Engineer: The binder covers a surface of strands and adjoining loops on a DUF1934 domain-containing protein from Gemella.

The target sequence is: MDSKIKITTYVDSEKIHEESYLGSFLEQTSSEKISYSDKNNKKIKIFIDKIKESVSIEKDDSKMYLAYTKTSNDYSTQYGQMKLETQLVNISKKTKNNLTLYEIVYNIHFGSNDKQKNKLKILVKNI

The starting minibinder, 70 residues long, is: NKEKEAIELVKKILPDNPAQLYIAIALIRMAVKAKDKKEKEKSIKQALSLAEDSGKYEEIKKLEKVLLEL

Backbone model:
């Protein structure tokens, strides 16, 4: 389904970025998939699993996985492995007419006592 | 403030993949807080590695200069 997808990113309650894309929205019984292309025509996929209550954000071979249990995400860089711990705090979904709004709140943990609270808003408008 | 400058640059460089944008911001904040020079340099290099995929070479050059001043 062709859709207009608006992505809004927040860090520690501060709005960081907002951008709209033309993409697709697939709604299934157990899962929902949002996809769009970046400016280099690389596909971004956001997958929401309603059974596991998890979210993944994927580009190429890179995947960020968000679940209510603390999860380690590994990223290879030319300077070695980077491990980031993430933890899902909340998923909400609201539907009104042809609009669907997701709000996904999660933490990235770094250092012994530091965390970054992220909020990802995804507004989907079916075209 | 060099932290804020770096964040503004990654918003221009990595706006499309929210996972990469969030990771880049976390790495910048880790670099600012690092007490060990090698850890600071590692976080900086990792942030640059994320940015290199974008193809925005002029912005990446600016980001590198800002990050080296953290």
């Amino acid at each position: 389904m062709d859709s207009k997808i608006k992505i809004t990113t927040y860090v520690d309650s501060e709005k960081i970025h907002e951008e709209s894309y033309l993409g697709s929205f697939l709604e299934q019984t157990s899962s929902e998939k949002i996809s769009y292309s970046d400016k280099n025509n690389k596909k971004i996929k956001i997958f929401i699993d309603k059974i596991k209550e998890s979210v993944s954000i994927e580009k190429d071979d890179s995947k960020m996985y968000l679940a209510y249990t603390k999860t380690s995400n590994d990223y290879s860089t030319q300077y070695g492995q980077m491990k980031l711990e993430t933890q899902l705090v909340n998923i909400s979904k609201k539907t009104k007419n042809n609009l669907t709004l997701y709000e996904i709140v999660y933490n990235i943990h770094f250092g012994s006592n530091d965390k970054q609270k992220n909020k990802l808003k995804i507004l989907v408008k079916n075209i | 403030n060099k932290e804020k400058e770096a964040i503004e640059l990654v918003k221009k460089i990595l706006p499309d993949n929210p996972a990469q944008l969030y990771i880049a911001i976390a790495l910048i904040r880790m670099a600012v807080k690092a007490k060990d020079k090698k850890e600071k340099e590692k976080s900086i290099k990792q942030a640059l590695s994320l940015a290199e995929d974008s193809g925005k070479y002029e912005e990446i050059k600016k980001l590198e200069k800002v990050l080296l001043e953290l």

How do they meet?

Analyst: The binder's second helix lies against the strands, flanked by contacts from the preceding loop and the first and third helices. Every structure and change in binding here is computed, and none is measured. Each variant is built on, and compared with, the current lead.

Engineer: Take D to I at position 16 with K to M at position 45.

Analyst: Binder D16, in the loop, hydrogen bonds to target Y21 and the backbone of K39, while binder K45, in helix 3, rests on target Y79. Predicted binding is greatly reduced. M45 keeps its contact, but the isoleucine only grazes the target. The lost loop bonds are a plausible cause, though neither swap is isolated.

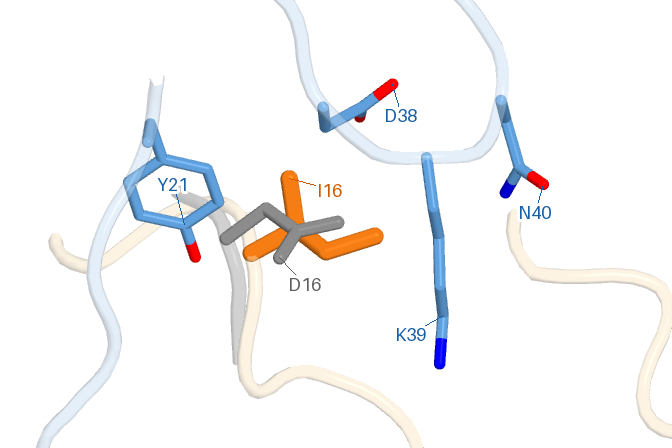
D to I at position 16, with the old side chain gray, the new one orange, and target Y21, D38, K39 and N40 blue. Each close-up shows one of several predicted models, with close polar atoms joined by dashes; the description keeps to bonds found in a majority of the models.

Engineer: What about L to D at position 21?

Analyst: L21, in helix 2, just brushes target T9, I16 and H17. This variant comes out far behind in the prediction. Aspartate still skims T9 and I16, so the contacts explain little. A charge here may disturb the binder's own packing.

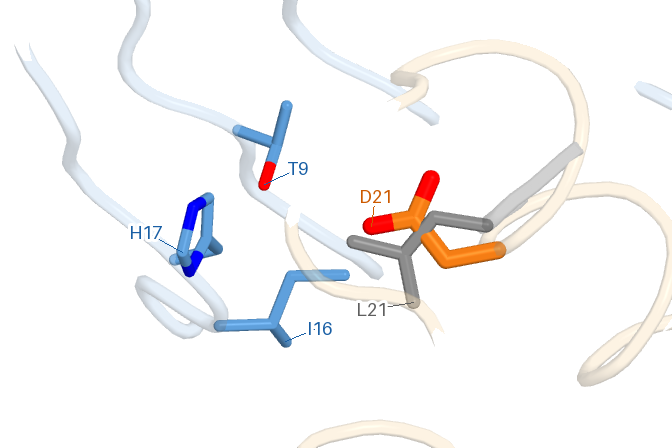
L to D at position 21, beside target T9, I16 and H17.

Engineer: And D to N at position 16?

Analyst: Besides making its hydrogen bonds, D16 sits near the like charge of target D38. The swap is computed to be strongly unfavorable. Asparagine bonds to the backbone of target I7 in place of K39. Removing the repulsion apparently does not make up for rearranging the loop's bonds.

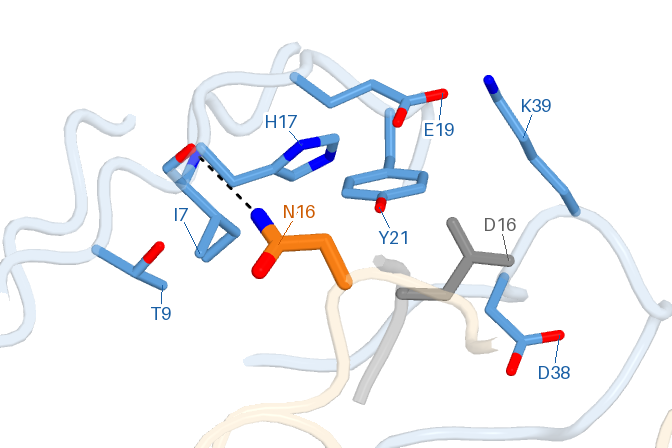
D to N at position 16, with target I7, H17, Y21, D38 and K39.

Engineer: How does P to N at position 15 fare?

Analyst: P15, in the same loop, leans against target H17. The variant is much less likely to bind, by the model. It has no reliable placement on the target, so new contacts cannot be read. Proline's rigidity may help shape the loop.

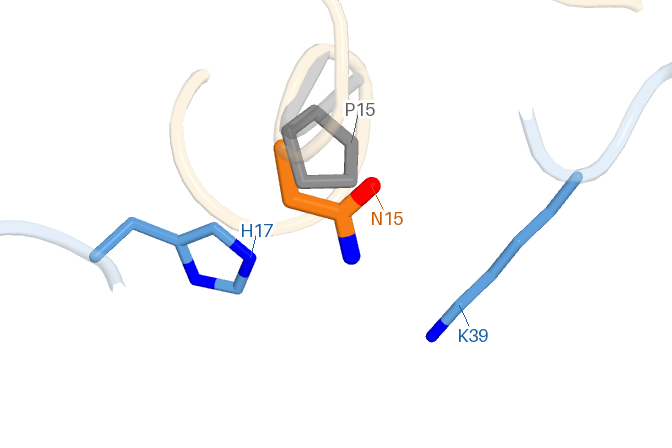
P to N at position 15, near target H17 and K39.

Engineer: Consider A to S at position 19 with L to P at position 27.

Analyst: Both are in helix 2, A19 against target I57 and M64, and L27 against target M82. Predicted binding drops sharply. The new residues keep those neighbors, but binder A26 loses its backbone bond to target Q116. Proline may distort the helix, and serine may suit its nonpolar surroundings poorly.

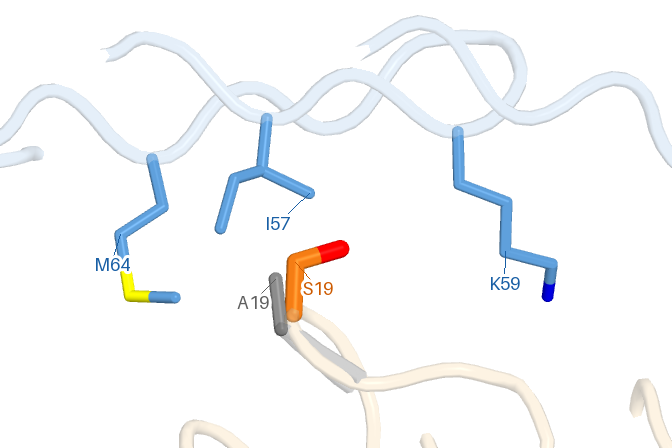
A to S at position 19, with target I57, K59 and M64.

Engineer: What of K to N at position 11 with I to T at position 25?

Analyst: K11, in helix 1, touches target I16 and bonds to its backbone, while I25, in helix 2, covers target V11. The pair falls far behind in the prediction. Those contacts persist and T25 also reaches target Q116, leaving no obvious explanation. Weaker hydrophobic cover of V11 is one possibility.

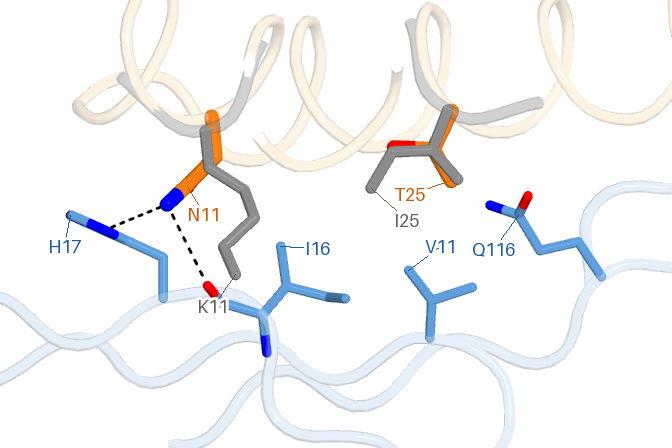
I to T at position 25 and K to N at position 11, with target V11, I16, H17 and Q116.

Engineer: And I to S at position 25 alone?

Analyst: This replaces the same isoleucine over target V11. Predicted binding is greatly reduced, and the binder's placement becomes uncertain. Together with the threonine variant, this suggests that the position needs nonpolar bulk.

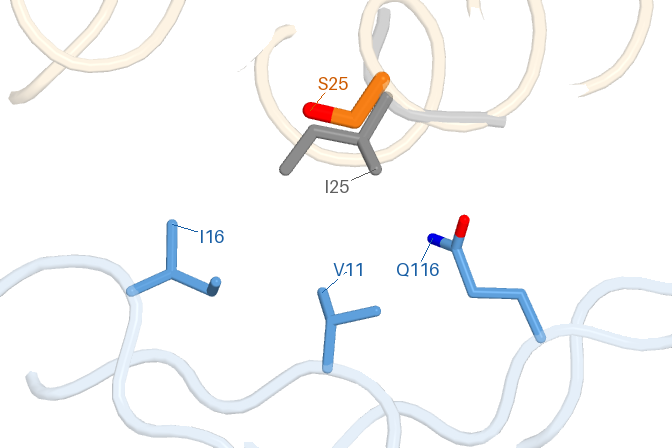
I to S at position 25, laid onto the earlier design's pose, with target V11, I16 and Q116.

Engineer: What does Q to D at position 20 do?

Analyst: Q20, early in helix 2, makes only glancing contact with target K59. Predicted binding is improved, and this variant becomes the current lead. D20 lies against target Y75 and hydrogen bonds to it, while binder L50 gains contact with target T77 and M82. A short carboxylate plausibly suits the tyrosine hydroxyl and the nearby lysine.

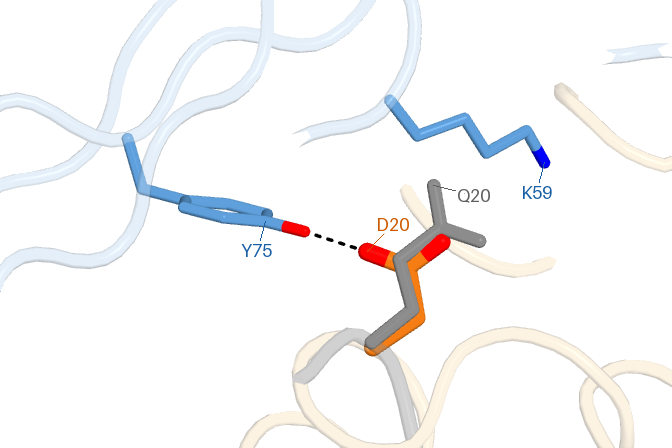
Q to D at position 20, beside target K59 and Y75.

Engineer: With D20 carried forward, take A to R at position 26 and R to D at position 29.

Analyst: In helix 2, A26 touches target I108, and R29 forms a salt bridge with target D12 and a hydrogen bond with Q116. The combination is computed to be highly unfavorable. R26 lies against target F110 and Q116, while D29 loses the arginine's bonds and sits near target D114. Charge repulsion is a likely contributor, though bulk at 26 may also matter.

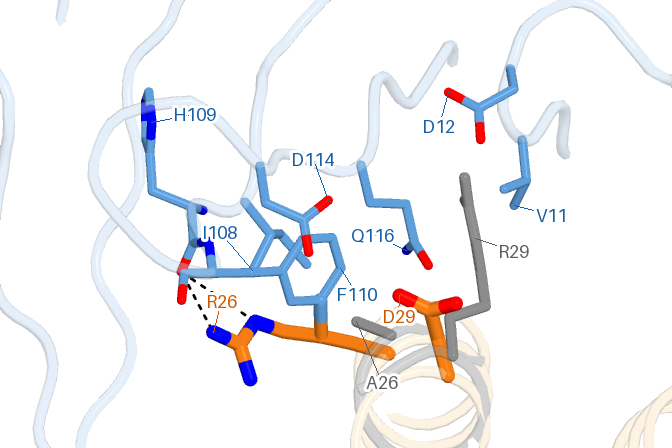
A to R at position 26 and R to D at position 29, with target D12, I108, F110, D114 and Q116.

Engineer: How about R to K at position 29?

Analyst: The arginine links target D12 and Q116. Lysine comes out behind in the prediction. It keeps the salt bridge but loses the Q116 bond, suggesting that arginine's broad, branched tip offers something beyond charge.

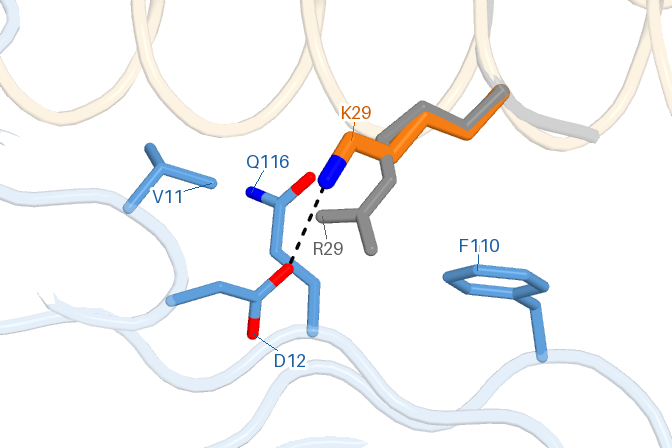
R to K at position 29, with target D12 and Q116.

Engineer: Consider D to Y at position 16 with Y to S at position 22.

Analyst: D16 bonds to target Y21 and K39. Y22, in helix 2, nestles among target T9, V11, Y106 and N118, bonding to the backbones of Y10 and K119. Predicted binding is about unchanged, and the current lead stays. Y16 contacts target Y21, D38 and I44 and bonds to K59, while S22 bonds to target Y106 and N118. Gains may offset losses, but the swaps cannot be judged separately.

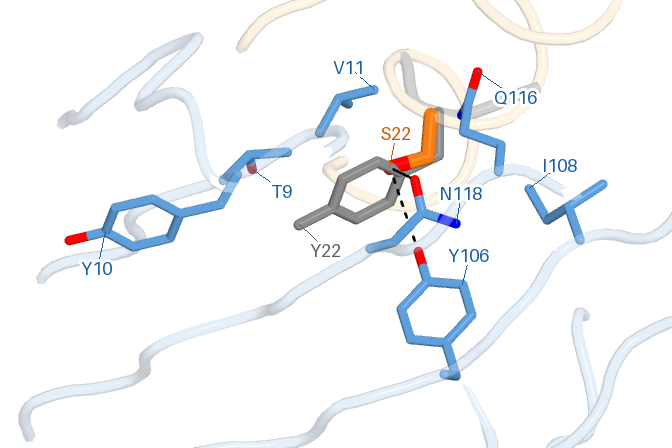
Y to S at position 22, among target T9, V11, Y106 and N118.

Engineer: And M to K at position 30?

Analyst: M30, in helix 2, rests against target F110. The variant is less likely to bind, by the model. Lysine still meets the ring, but binder Y22 loses contact with target Y106, and binder A26 with target I108. The helix may sit less snugly.

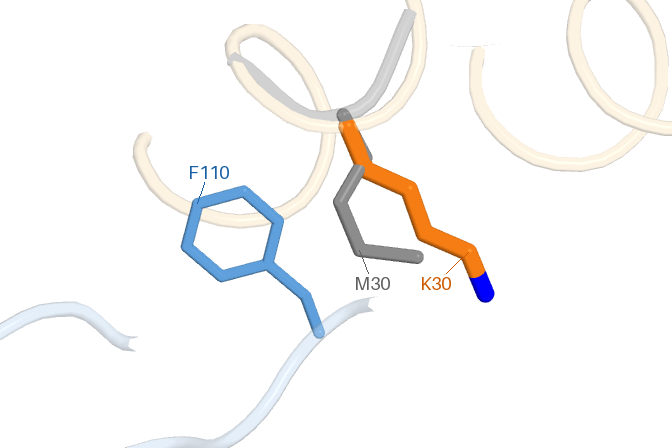
M to K at position 30, beside target F110.

Engineer: What happens with Y to R at position 22 and E to D at position 52?

Analyst: Y22 fills the site around target V11 and Y106, and E52, in helix 3, touches target Y79. Predicted binding falls steeply. R22 bonds to target T9 and Y106 but leaves V11, and D52 merely grazes target Q78. Binder D16 also loses its bond to target Y21. A charge in the ring's place may unsettle the interface, though the shorter acid could contribute.

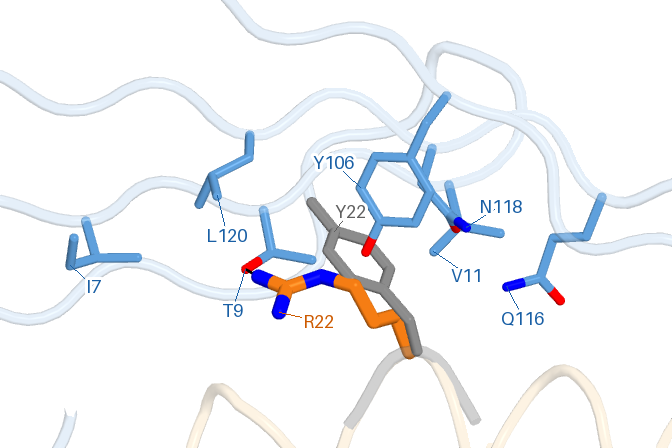
Y to R at position 22, with target T9, V11, Y106 and N118.

Engineer: What about D to H at position 53?

Analyst: D53, in helix 3, hydrogen bonds to target Q78. Histidine comes out far behind in the prediction. It finds no lasting partner, and binder A19, D20 and L50 lose packing around target Y75 and T77. That wider loosening may matter more than the Q78 bond itself.

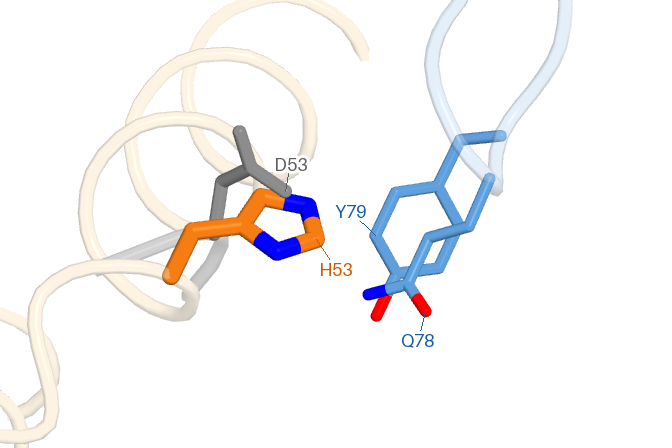
D to H at position 53, near target Q78 and Y79.

Engineer: Take S to D at position 49 with L to N at position 50.

Analyst: In helix 3, S49 bonds to target T77 and touches Y79, while L50 covers target Y75, T77 and M82. By the model, this variant is far less likely to bind. D49 stays against Y79 and bonds to Q78, but N50 makes no stable contact, and binder D20 loses its bond to Y75. Losing leucine's hydrophobic cover is a reasonable suspect, though it is not isolated.

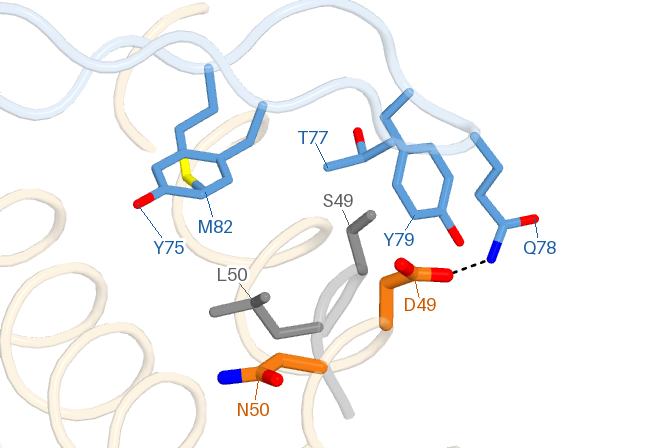
S to D at position 49 and L to N at position 50, with target Y75, T77, Q78, Y79 and M82.

Engineer: How about Y to F at position 22 with M to K at position 30?

Analyst: Y22 combines ring packing with bonds to the target backbone at Y10 and K119, and M30 touches target F110. The pair comes out ahead in the prediction and becomes the current lead. F22 keeps the ring contacts without those bonds, and K30 stays on F110. Since K30 alone is computed to be unfavorable, phenylalanine probably supplies the gain. The hydroxyl's bonds may not repay the cost of burying it.

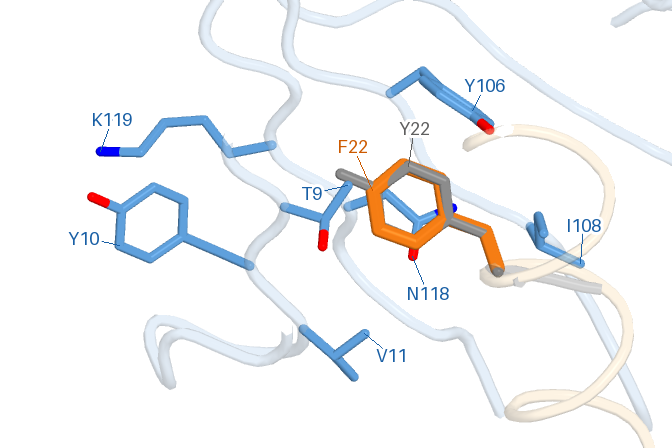
Y to F at position 22, with target T9, Y10, V11, Y106, N118 and K119.

Engineer: With D20, F22 and K30 in place, what does A to W at position 19 do?

Analyst: A19 sits against target I57. The swap is computed to be very unfavorable. Tryptophan spreads over target I57, E58, K59 and M64, but binder D16 loses its bond to the target's K39 backbone. The large ring may displace the neighboring loop.

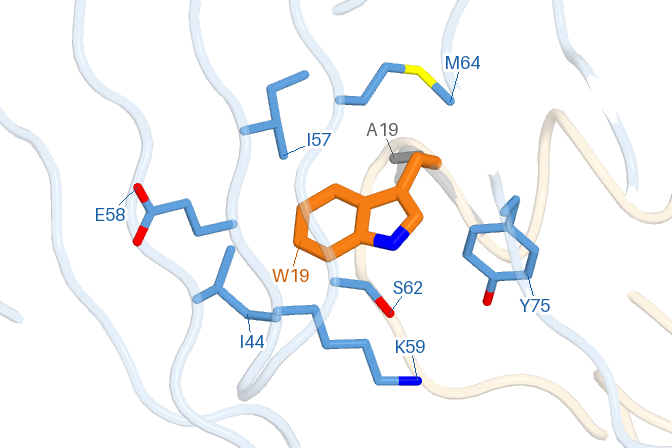
A to W at position 19, with target I57, E58, K59 and M64.

Engineer: Which design is best overall?

Analyst: The one carrying Q to D at position 20, Y to F at position 22 and M to K at position 30. Its predicted binding is greatly improved over the start. The interface is modelled with confidence and includes a salt bridge from binder D20 to target K59.

Its sequence is: NKEKEAIELVKKILPDNPADLFIAIALIRKAVKAKDKKEKEKSIKQALSLAEDSGKYEEIKKLEKVLLEL

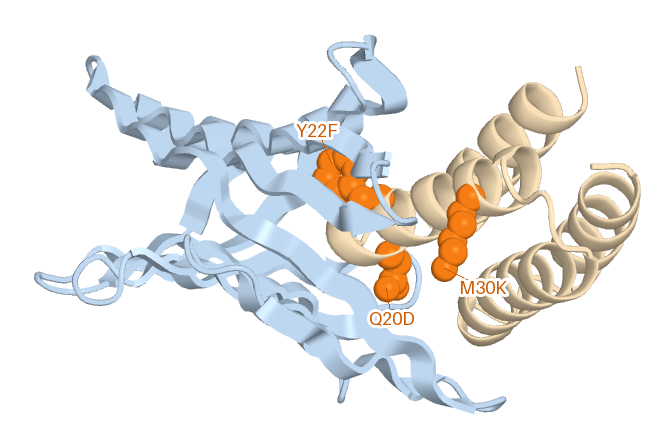
The whole final complex, with the target pale blue, the binder pale orange and the side chains that differ from the start as orange spheres.

Engineer: So what does this target want from a binder?

Analyst: The predictions favor a nonpolar center on helix 2, with phenylalanine at 22 among target T9, V11 and Y106, isoleucine at 25 over V11, and a small alanine at 19 against I57. On either side, they favor aspartate at 20 for target Y75 and K59, and arginine at 29 for target D12 and Q116. Lysine at 30 is carried along with no evidence that it helps.

They also favor keeping binder P15, L21 and D53, and probably L50 over target Y75 and T77. Aspartate at 16 is preferred to asparagine, although tyrosine is tolerated alongside serine at 22. They disfavor serine at 25, a bulky ring at 19 and an acid at 21. Less certainly, because the evidence comes from paired swaps, they argue against proline at 27, arginine at 22 or 26, an acid at 29 and a polar residue at 50.